# Designing a minibinder for a Streptomyces nucleic acid-binding protein

The target is a nucleic acid-binding protein from Streptomyces.

Target sequence: MATTYDFPSDLLAGQEELHQVRAELSALLKRLPWSVEPLDGFSDDTGWRKVERPASPGWSADEQAEVEKLRRRERELAVFVSTHRYWSQITGPDRVTARSELKHAHETPPQEEA

Starting binder sequence: SNERKLRRAEERLDEAIKEYRNDPEARKLLKDLKKEAERVRKGRHERLIDIIANLLEDFLGLLASYKSPAEMIKDQLEIVRAVIKKVQ

Predicted complex (target, then binder):
């Protein structure tokens, strides 16, 4: 028997879009070189952790524009969700639980058909 | 506590700074992000600490893949600063 928070619809929609935007951005960045600018590769095996990066050709103008669009939207949504007035109505440990439930709201099993 | 959660994020930022010692731009941006986190924690604004701790926890999970270049760190810094300005 779990307590479910009654999130405002704009907060739910914002979090859902934020999740989708972050997934799209992550997928795009995995396809792109590690740096926007062309840079030589390097290898640093002298520290406590091995770090290697291949030479990067940089990003094309189209790739930069696509990433910029996603990042701008991500920033708008992240600010909107994190600063939503709903959080002022919840105090203490409940706020931590509520944030976790919001982040996982999209994980609800396939819903019943109408 | 949220203050402890933020201190843990600051520690993870210190570790990331060491990992990126050969990427001056990323390293500088991580240091700036840590400075913002320290300022927030020392300001003792409970609501802001909670928000920033959660934002940094999520970000640090993404950074672990380190397919997130300096642009990802820059974006996170801008988000943190925008939140601080809005909440303060």
């Amino acid at each position: 028997m779990a307590t479910t928070y009654d999130f405002p619809s704009d907060l739910l929609a914002g979090q859902e879009e934020l999740h989708q935007v972050r997934a799209e951005l992550s997928a795009l960045l995995k396809r792109l070189p590690w740096s926007v600018e062309p840079l030589d590769g390097f290898s640093d095996d002298t520290g406590w952790r091995k770090v290697e990066r291949p030479a990067s050709p940089g990003w094309s103008a189209d790739e930069q524009a696509e990433v910029e669009k996603l990042r701008r939207r991500e920033r708008e949504l992240a600010v909107f969700v994190s600063t939503h007035r709903y959080w002022s109505q919840i105090t203490g440990p409940d706020r931590v639980t509520a944030r976790s439930e919001l982040k996982h709201a999209h994980e609800t099993p396939p819903q019943e058909e109408a | 506590s949220n203050e402890r959660k933020l201190r843990r994020a600051e520690e993870r930022l210190d570790e990331a700074i060491k990992e990126y010692r050969n990427d001056p731009e990323a390293r500088k941006l991580l240091k700036d992000l840590k400075k913002e986190a320290e300022r927030v924690r020392k300001g003792r604004h409970e609501r802001l600490i909670d928000i920033i701790a959660n934002l940094l926890e999520d970000f640090l999970g993404l950074l672990a893949s380190y397919k997130s270049p300096a642009e990802m760190i820059k974006d996170q810094l801008e988000i943190v600063r925008a939140v601080i300005k809005k909440v303060q």

Every verdict on binding here comes from evaluating predicted interfaces, so structures and outcomes alike are computed, not measured.

## Binder helix 4 and the loop before it

What happens with the mutation Lys74 to Tyr in binder helix 4, where the lysine has no consistent contact with the target?

Result: The modelled interaction gets weaker than in the starting design, so Lys74 stays. The prediction gives no reliable bound arrangement for the tyrosine design, and the contacts leave the loss unexplained.

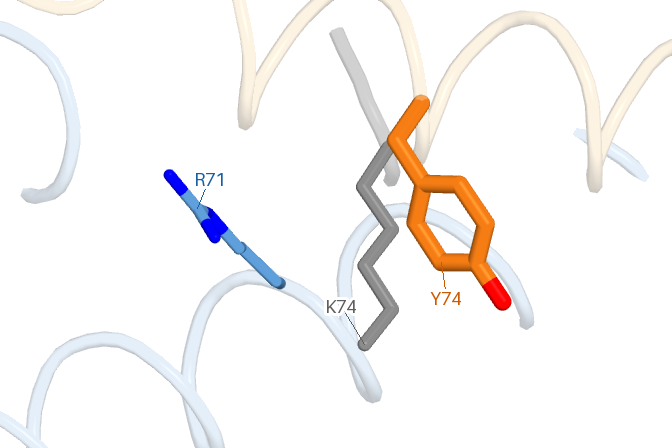
Binder Lys74 to Tyr near target Arg71, with the old side chain in gray, the new one in orange and the target residue in blue. In every panel, a dashed line is a polar contact in that particular model; the discussion ignores those that don't recur across predictions.

Glu71, also in binder helix 4, forms a salt bridge with target Arg71 and hydrogen-bonds to it through the binder backbone. How does Glu71 to Trp fare?

Result: The strength of the modelled interaction is about the same, and the mutation is set aside. Tryptophan spreads across target Val36, Trp59, Gln64, Val67 and Glu68 but gives up the links to Arg71. The new packing may only offset what is lost.

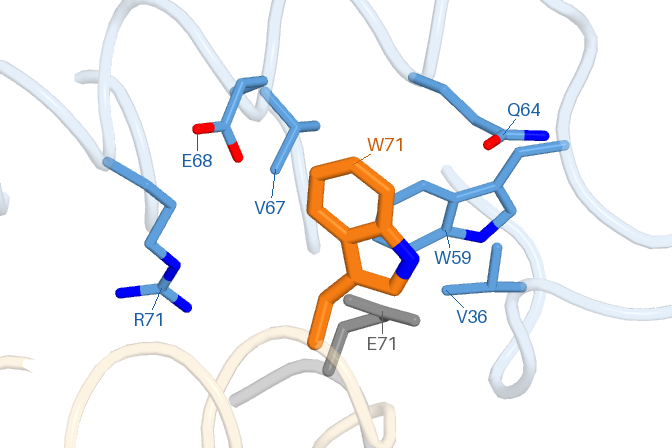
Binder Glu71 to Trp, with target Val36, Trp59, Gln64, Val67, Glu68 and Arg71.

What about Glu71 to Leu, which replaces the same binder glutamate that pairs with target Arg71?

Result: The modelled interaction gets stronger, making this the best design so far. Leucine rests against target Trp59 and Arg71, and the backbone hydrogen bond survives. Elsewhere, binder Asn54 and Asp58 gain contacts with target Lys103. Leucine probably suits the site because it adds nonpolar contact while staying engaged with Arg71, which the bulkier tryptophan does not.

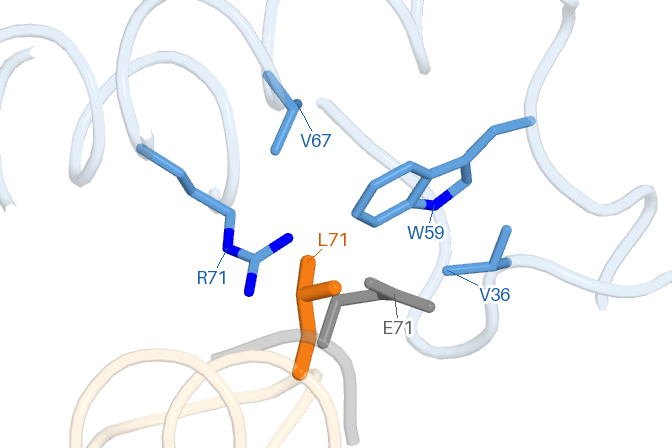
Binder Glu71 to Leu, with target Val36, Trp59, Val67 and Arg71.

Farther along helix 4, binder Val83 sits against target Val79 and Thr83. With Leu71 carried forward, what does Val83 to Leu do?

Result: This design has a much weaker modelled interaction, and valine is kept. Leucine still meets target Val79 but no longer Thr83, and binder Lys86 loses its hydrogen bond to that threonine. The longer side chain seems to upset a close fit, even though it is also hydrophobic.

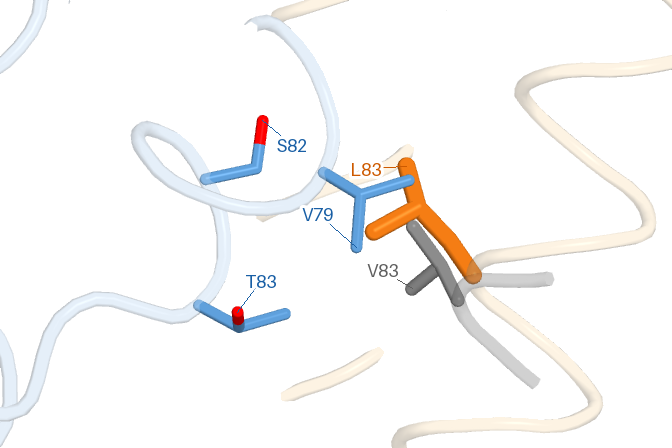
Binder Val83 to Leu, with target Val79, Ser82 and Thr83.

Binder Glu78, in the middle of helix 4, lies along target Arg75 and forms a salt bridge with it. What follows from Glu78 to Arg?

Result: The modelled interaction weakens, so Glu78 remains. The arginine still touches target Arg75, but positive charge now faces positive charge, a likely cause of the loss. Other contacts also disappear, including the packing of binder Leu71 against target Arg71 and the hydrogen bond from binder Ser68 to the backbone of target Trp34.

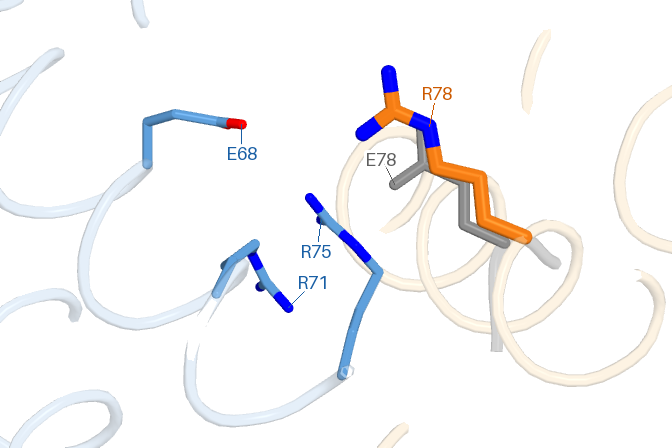
Binder Glu78 to Arg, with target Glu68, Arg71 and Arg75.

In the loop before helix 4, binder Lys67 hydrogen-bonds to the backbone of target Lys30 and leans on target Trp34. How does Lys67 to Gln compare?

Result: Little changes in the strength of the modelled interaction, and Lys67 is retained. Glutamine settles against target Lys30, while binder Arg21 gains a salt bridge with target Asp44. The lysine's particular contacts appear to be replaceable.

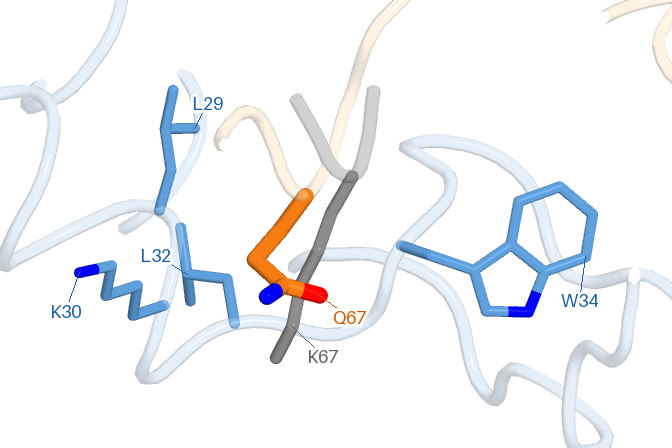
Binder Lys67 to Gln, with target Leu29, Lys30, Leu32 and Trp34.

Near the end of helix 4, binder Lys86 both touches and hydrogen-bonds to target Thr83. What is the effect of Lys86 to Leu?

Result: The modelled interaction becomes far weaker, and the mutation is dropped. Leucine only grazes target Val79 and Thr83. Its side chain is shorter and cannot form a hydrogen bond, so it probably lacks both the reach and the polar tip that suit the threonine's hydroxyl group.

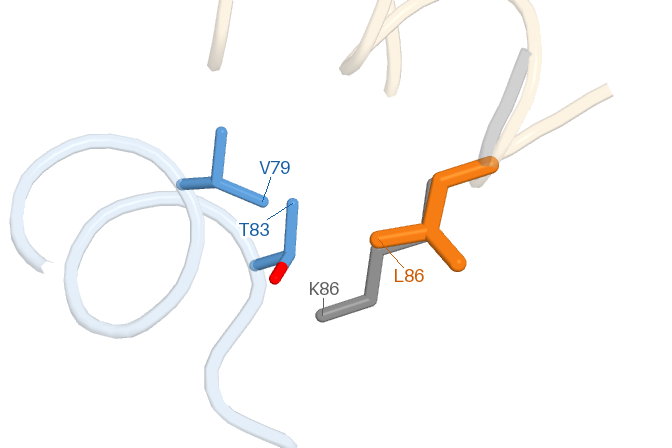
Binder Lys86 to Leu, with target Val79 and Thr83.

## Binder helix 1, its following loop and helix 3

Binder Glu15, in helix 1, makes only glancing contact with target Trp48. What comes of Glu15 to Asp, which keeps the charge on a shorter side chain?

Result: The modelled interaction holds roughly steady, and Glu15 stays. Aspartate has no lasting contact with the target, while binder Asn22 picks up one with target Phe42. The brush with Trp48 probably contributes little.

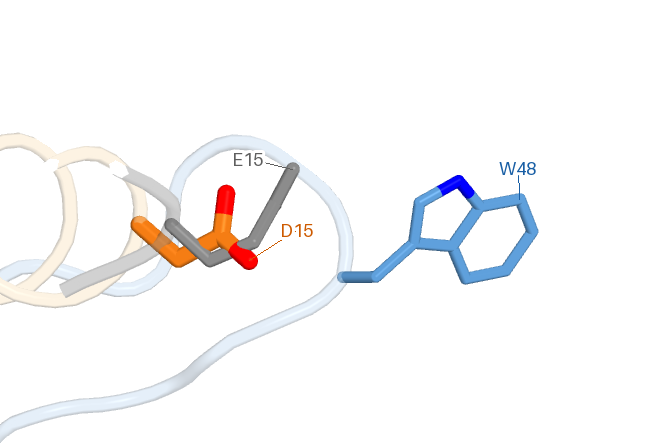
Binder Glu15 to Asp, with target Trp48.

In helix 3, binder Asp50 rests against target Arg95 and forms a salt bridge with target Arg99. How does the design respond to Asp50 to Leu?

Result: A much weaker modelled interaction follows, so Asp50 is kept. The leucine design cannot be placed on the target with confidence, leaving its contacts unknown. A plausible reason is that a nonpolar side chain deprives the target's arginines of a negative partner.

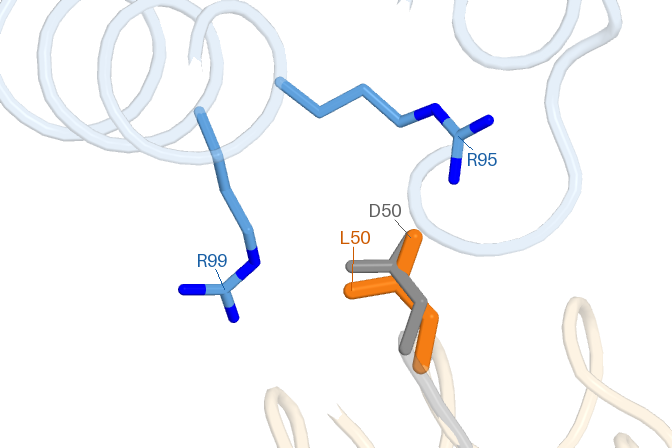
Binder Asp50 to Leu, with target Arg95 and Arg99.

The next binder residue, Ile51, nestles against target Ser82 and Thr83. What does Ile51 to Lys bring?

Result: The modelled interaction gets far weaker, and isoleucine remains. Lysine hydrogen-bonds to the backbone of target Ser82, but the original packing is gone. Binder Arg47 also loses its hydrogen bond to the backbone of target Thr83, as does binder Asn54 to target Lys103. The new polar contact apparently cannot replace a snug nonpolar fit and the bonds around it.

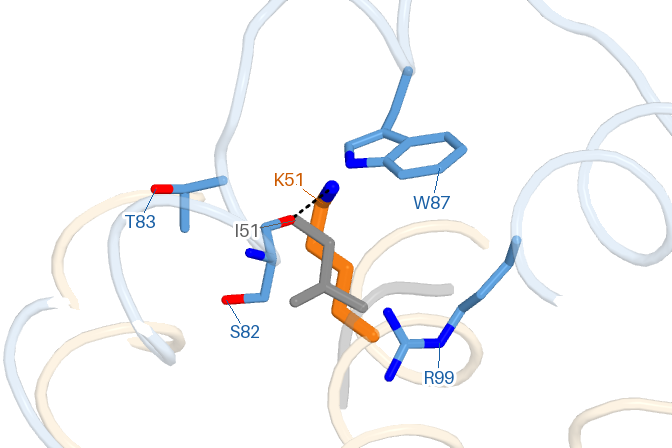
Binder Ile51 to Lys, with target Ser82, Thr83, Trp87 and Arg99.

Binder Arg21, in the loop after helix 1, skims target Thr46 and Gly47. Where does Arg21 to His leave the design?

Result: The modelled interaction is about as strong as before, and the mutation is not carried forward. Histidine makes only faint contact with target Asp44. Neither side chain engages the target closely, which may be why the exchange matters so little.

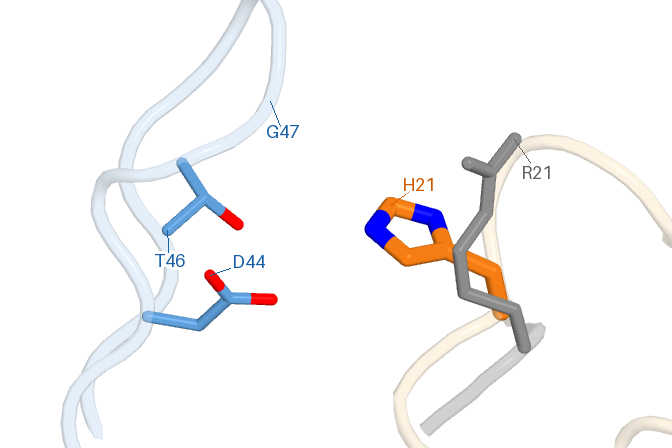
Binder Arg21 to His, with target Asp44, Thr46 and Gly47.

## Across binder helices 3 and 4 and their connecting loop

Back in helix 4, binder Lys86 lies against target Thr83 and hydrogen-bonds to it. What happens with Lys86 to Arg?

Result: The modelled interaction is weaker, so lysine stays. Arginine keeps both the packing and the hydrogen bond with target Thr83, so these contacts do not explain the drop. Taken with the larger loss for leucine, this suggests that a polar, positive tip helps but that its shape matters too.

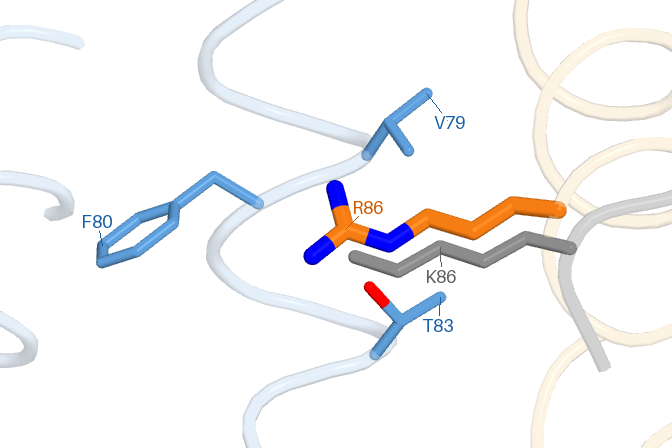
Binder Lys86 to Arg, with target Val79, Phe80 and Thr83.

Binder Ser68, in the connecting loop, hydrogen-bonds to the backbone of target Trp34. How does Ser68 to His turn out?

Result: The modelled interaction strengthens, and His68 joins Leu71 in the best design so far. Histidine hydrogen-bonds to the backbone of target Leu29 and fits against Leu29, Trp34 and Trp59. Its ring probably covers this nonpolar, aromatic patch in a way that the small serine cannot. The gain comes despite a lost hydrogen bond between binder Asn22 and target Asp44.

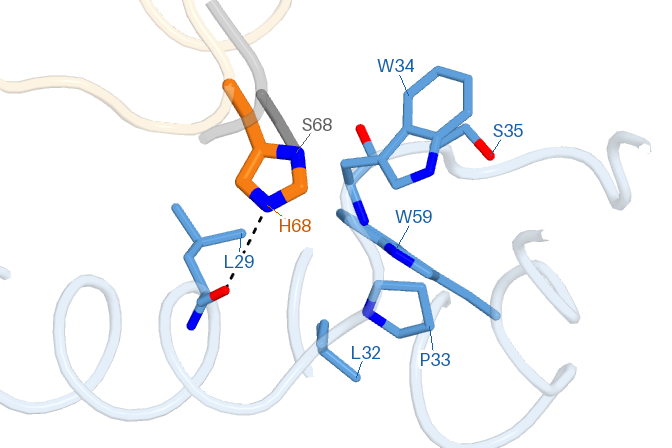
Binder Ser68 to His, with target residues including Leu29, Trp34 and Trp59.

In the best design so far, binder Asp50 in helix 3 touches target Arg95 and forms salt bridges with Arg95 and Arg99. What does Asp50 to Tyr do?

Result: The modelled interaction weakens sharply, and aspartate is retained. Tyrosine lies against target Arg95 without the salt bridges, although binder Asp58 now pairs with target Arg99. Since both leucine and tyrosine fare badly here, the site likely needs a negative charge, a small side chain or both.

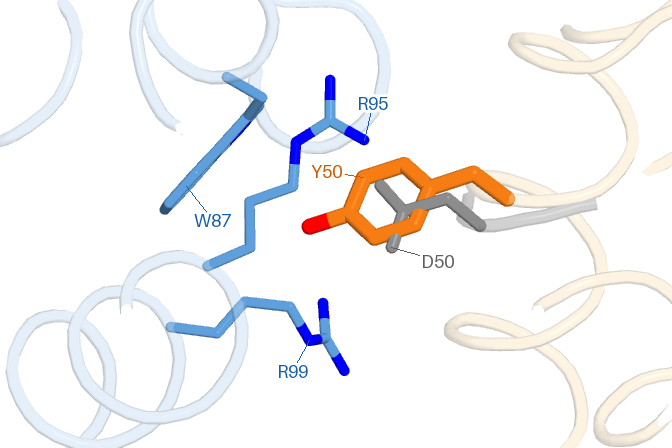
Binder Asp50 to Tyr, with target Trp87, Arg95 and Arg99.

Binder Met72, early in helix 4, makes nonpolar contact with target Leu25. What is the outcome of Met72 to Asn?

Result: There is no clear change in the strength of the modelled interaction, and Met72 stays. Asparagine leaves target Leu25 and only just reaches target Arg71. The methionine's contact therefore seems to be a minor one.

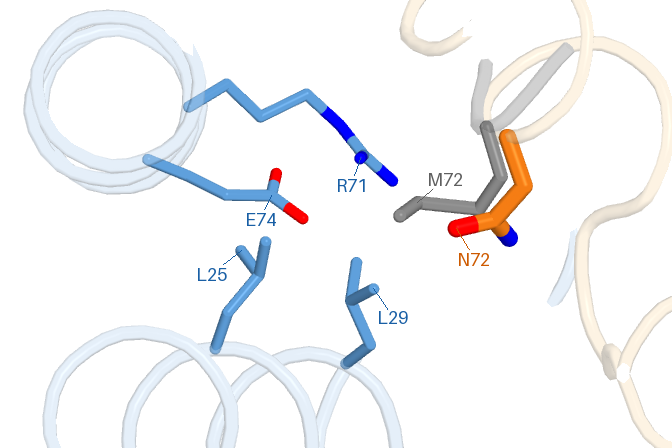
Binder Met72 to Asn, with target Leu25, Leu29, Arg71 and Glu74.

Binder Asp75, a turn farther along helix 4, lies against target Arg71 and Arg75 and forms salt bridges with them. It also sits near the negatively charged target Glu74. How does Asp75 to Thr fare?

Result: A stronger modelled interaction makes this the best design so far. Threonine hydrogen-bonds to target Arg71, and the salt bridges at this position are gone. Relief of the repulsion from target Glu74 may outweigh their loss, even though binder Lys74 now lies near the like charge of target Arg71.

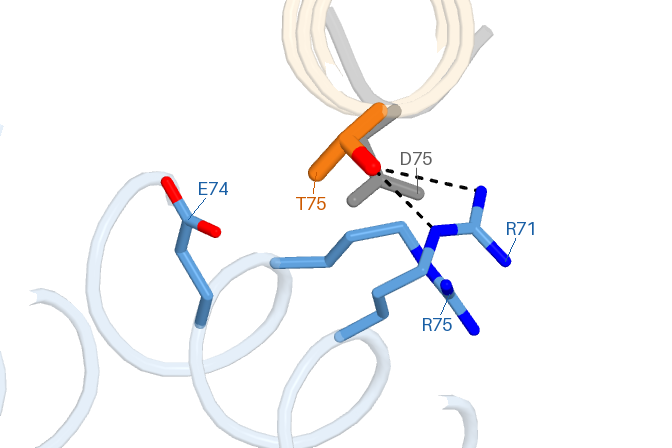
Binder Asp75 to Thr, with target Arg71, Glu74 and Arg75.

With Thr75 in place, binder Asn54 in helix 3 rests on target Arg99. What follows from Asn54 to Lys?

Result: The modelled interaction stays about level, so Asn54 is kept. Lysine maintains the contact with target Arg99 and brings its charge close to target Lys103. Its flexibility may limit the cost of that repulsion.

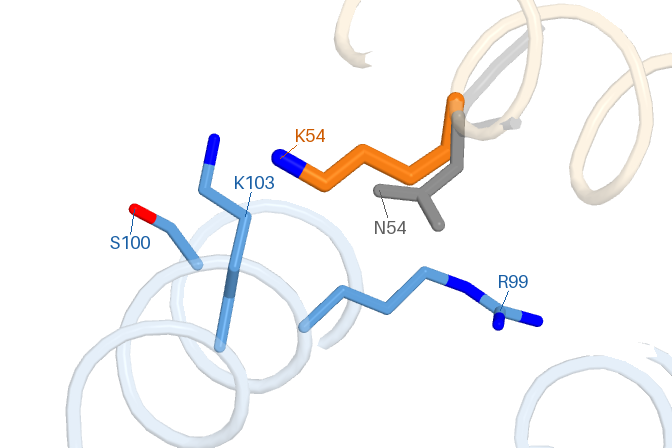
Binder Asn54 to Lys, with target Arg99, Ser100 and Lys103.

## The whole interface

The best design overall combines Glu71 to Leu, Ser68 to His and Asp75 to Thr. Its modelled interaction is far stronger than that of the starting design, and its interface is predicted with confidence.

Final binder sequence: SNERKLRRAEERLDEAIKEYRNDPEARKLLKDLKKEAERVRKGRHERLIDIIANLLEDFLGLLASYKHPALMIKTQLEIVRAVIKKVQ

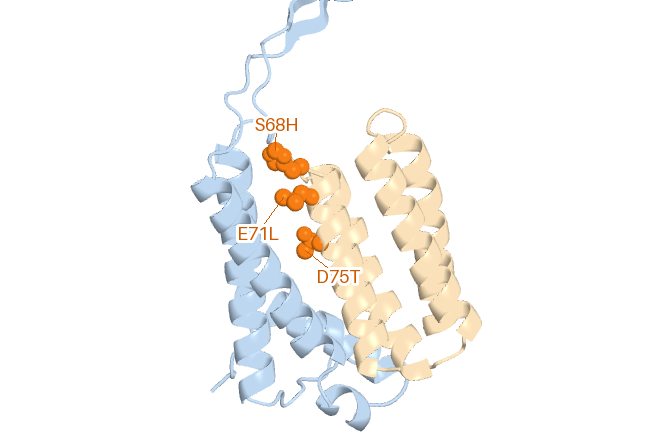
The final complex, with the target in pale blue, the binder in pale orange and the side chains that differ from the start as orange spheres.

Around target Leu29, Trp34 and Trp59, the predictions favor moderately sized side chains that add packing: histidine at binder position 68 and leucine at 71, where tryptophan brings no gain. Along helix 4, they favor a small, neutral hydrogen-bonding residue at binder position 75, near target Glu74, and an acidic one at 78, facing target Arg71 and Arg75.

Around target Val79, Ser82 and Thr83, the preferred binder residues are the branched, nonpolar Ile51 and Val83, with Lys86 supplying a hydrogen bond. Binder Asp50 provides the negative partner for target Arg95 and Arg99. Binder Arg47, Leu55, Asp58 and Ile79 also line the interface, though no mutation tests them, while positions 15, 21, 54, 67 and 72 tolerate the substitutions tried.

In the binder, the predictions argue against bulky uncharged residues at 50, positive charge at 51 or 78, and tyrosine at 74. They also disfavor leucine at 86, and even the conservative mutations Val83 to Leu and Lys86 to Arg, which suggests that the surface around target Thr83 calls for a close match in shape.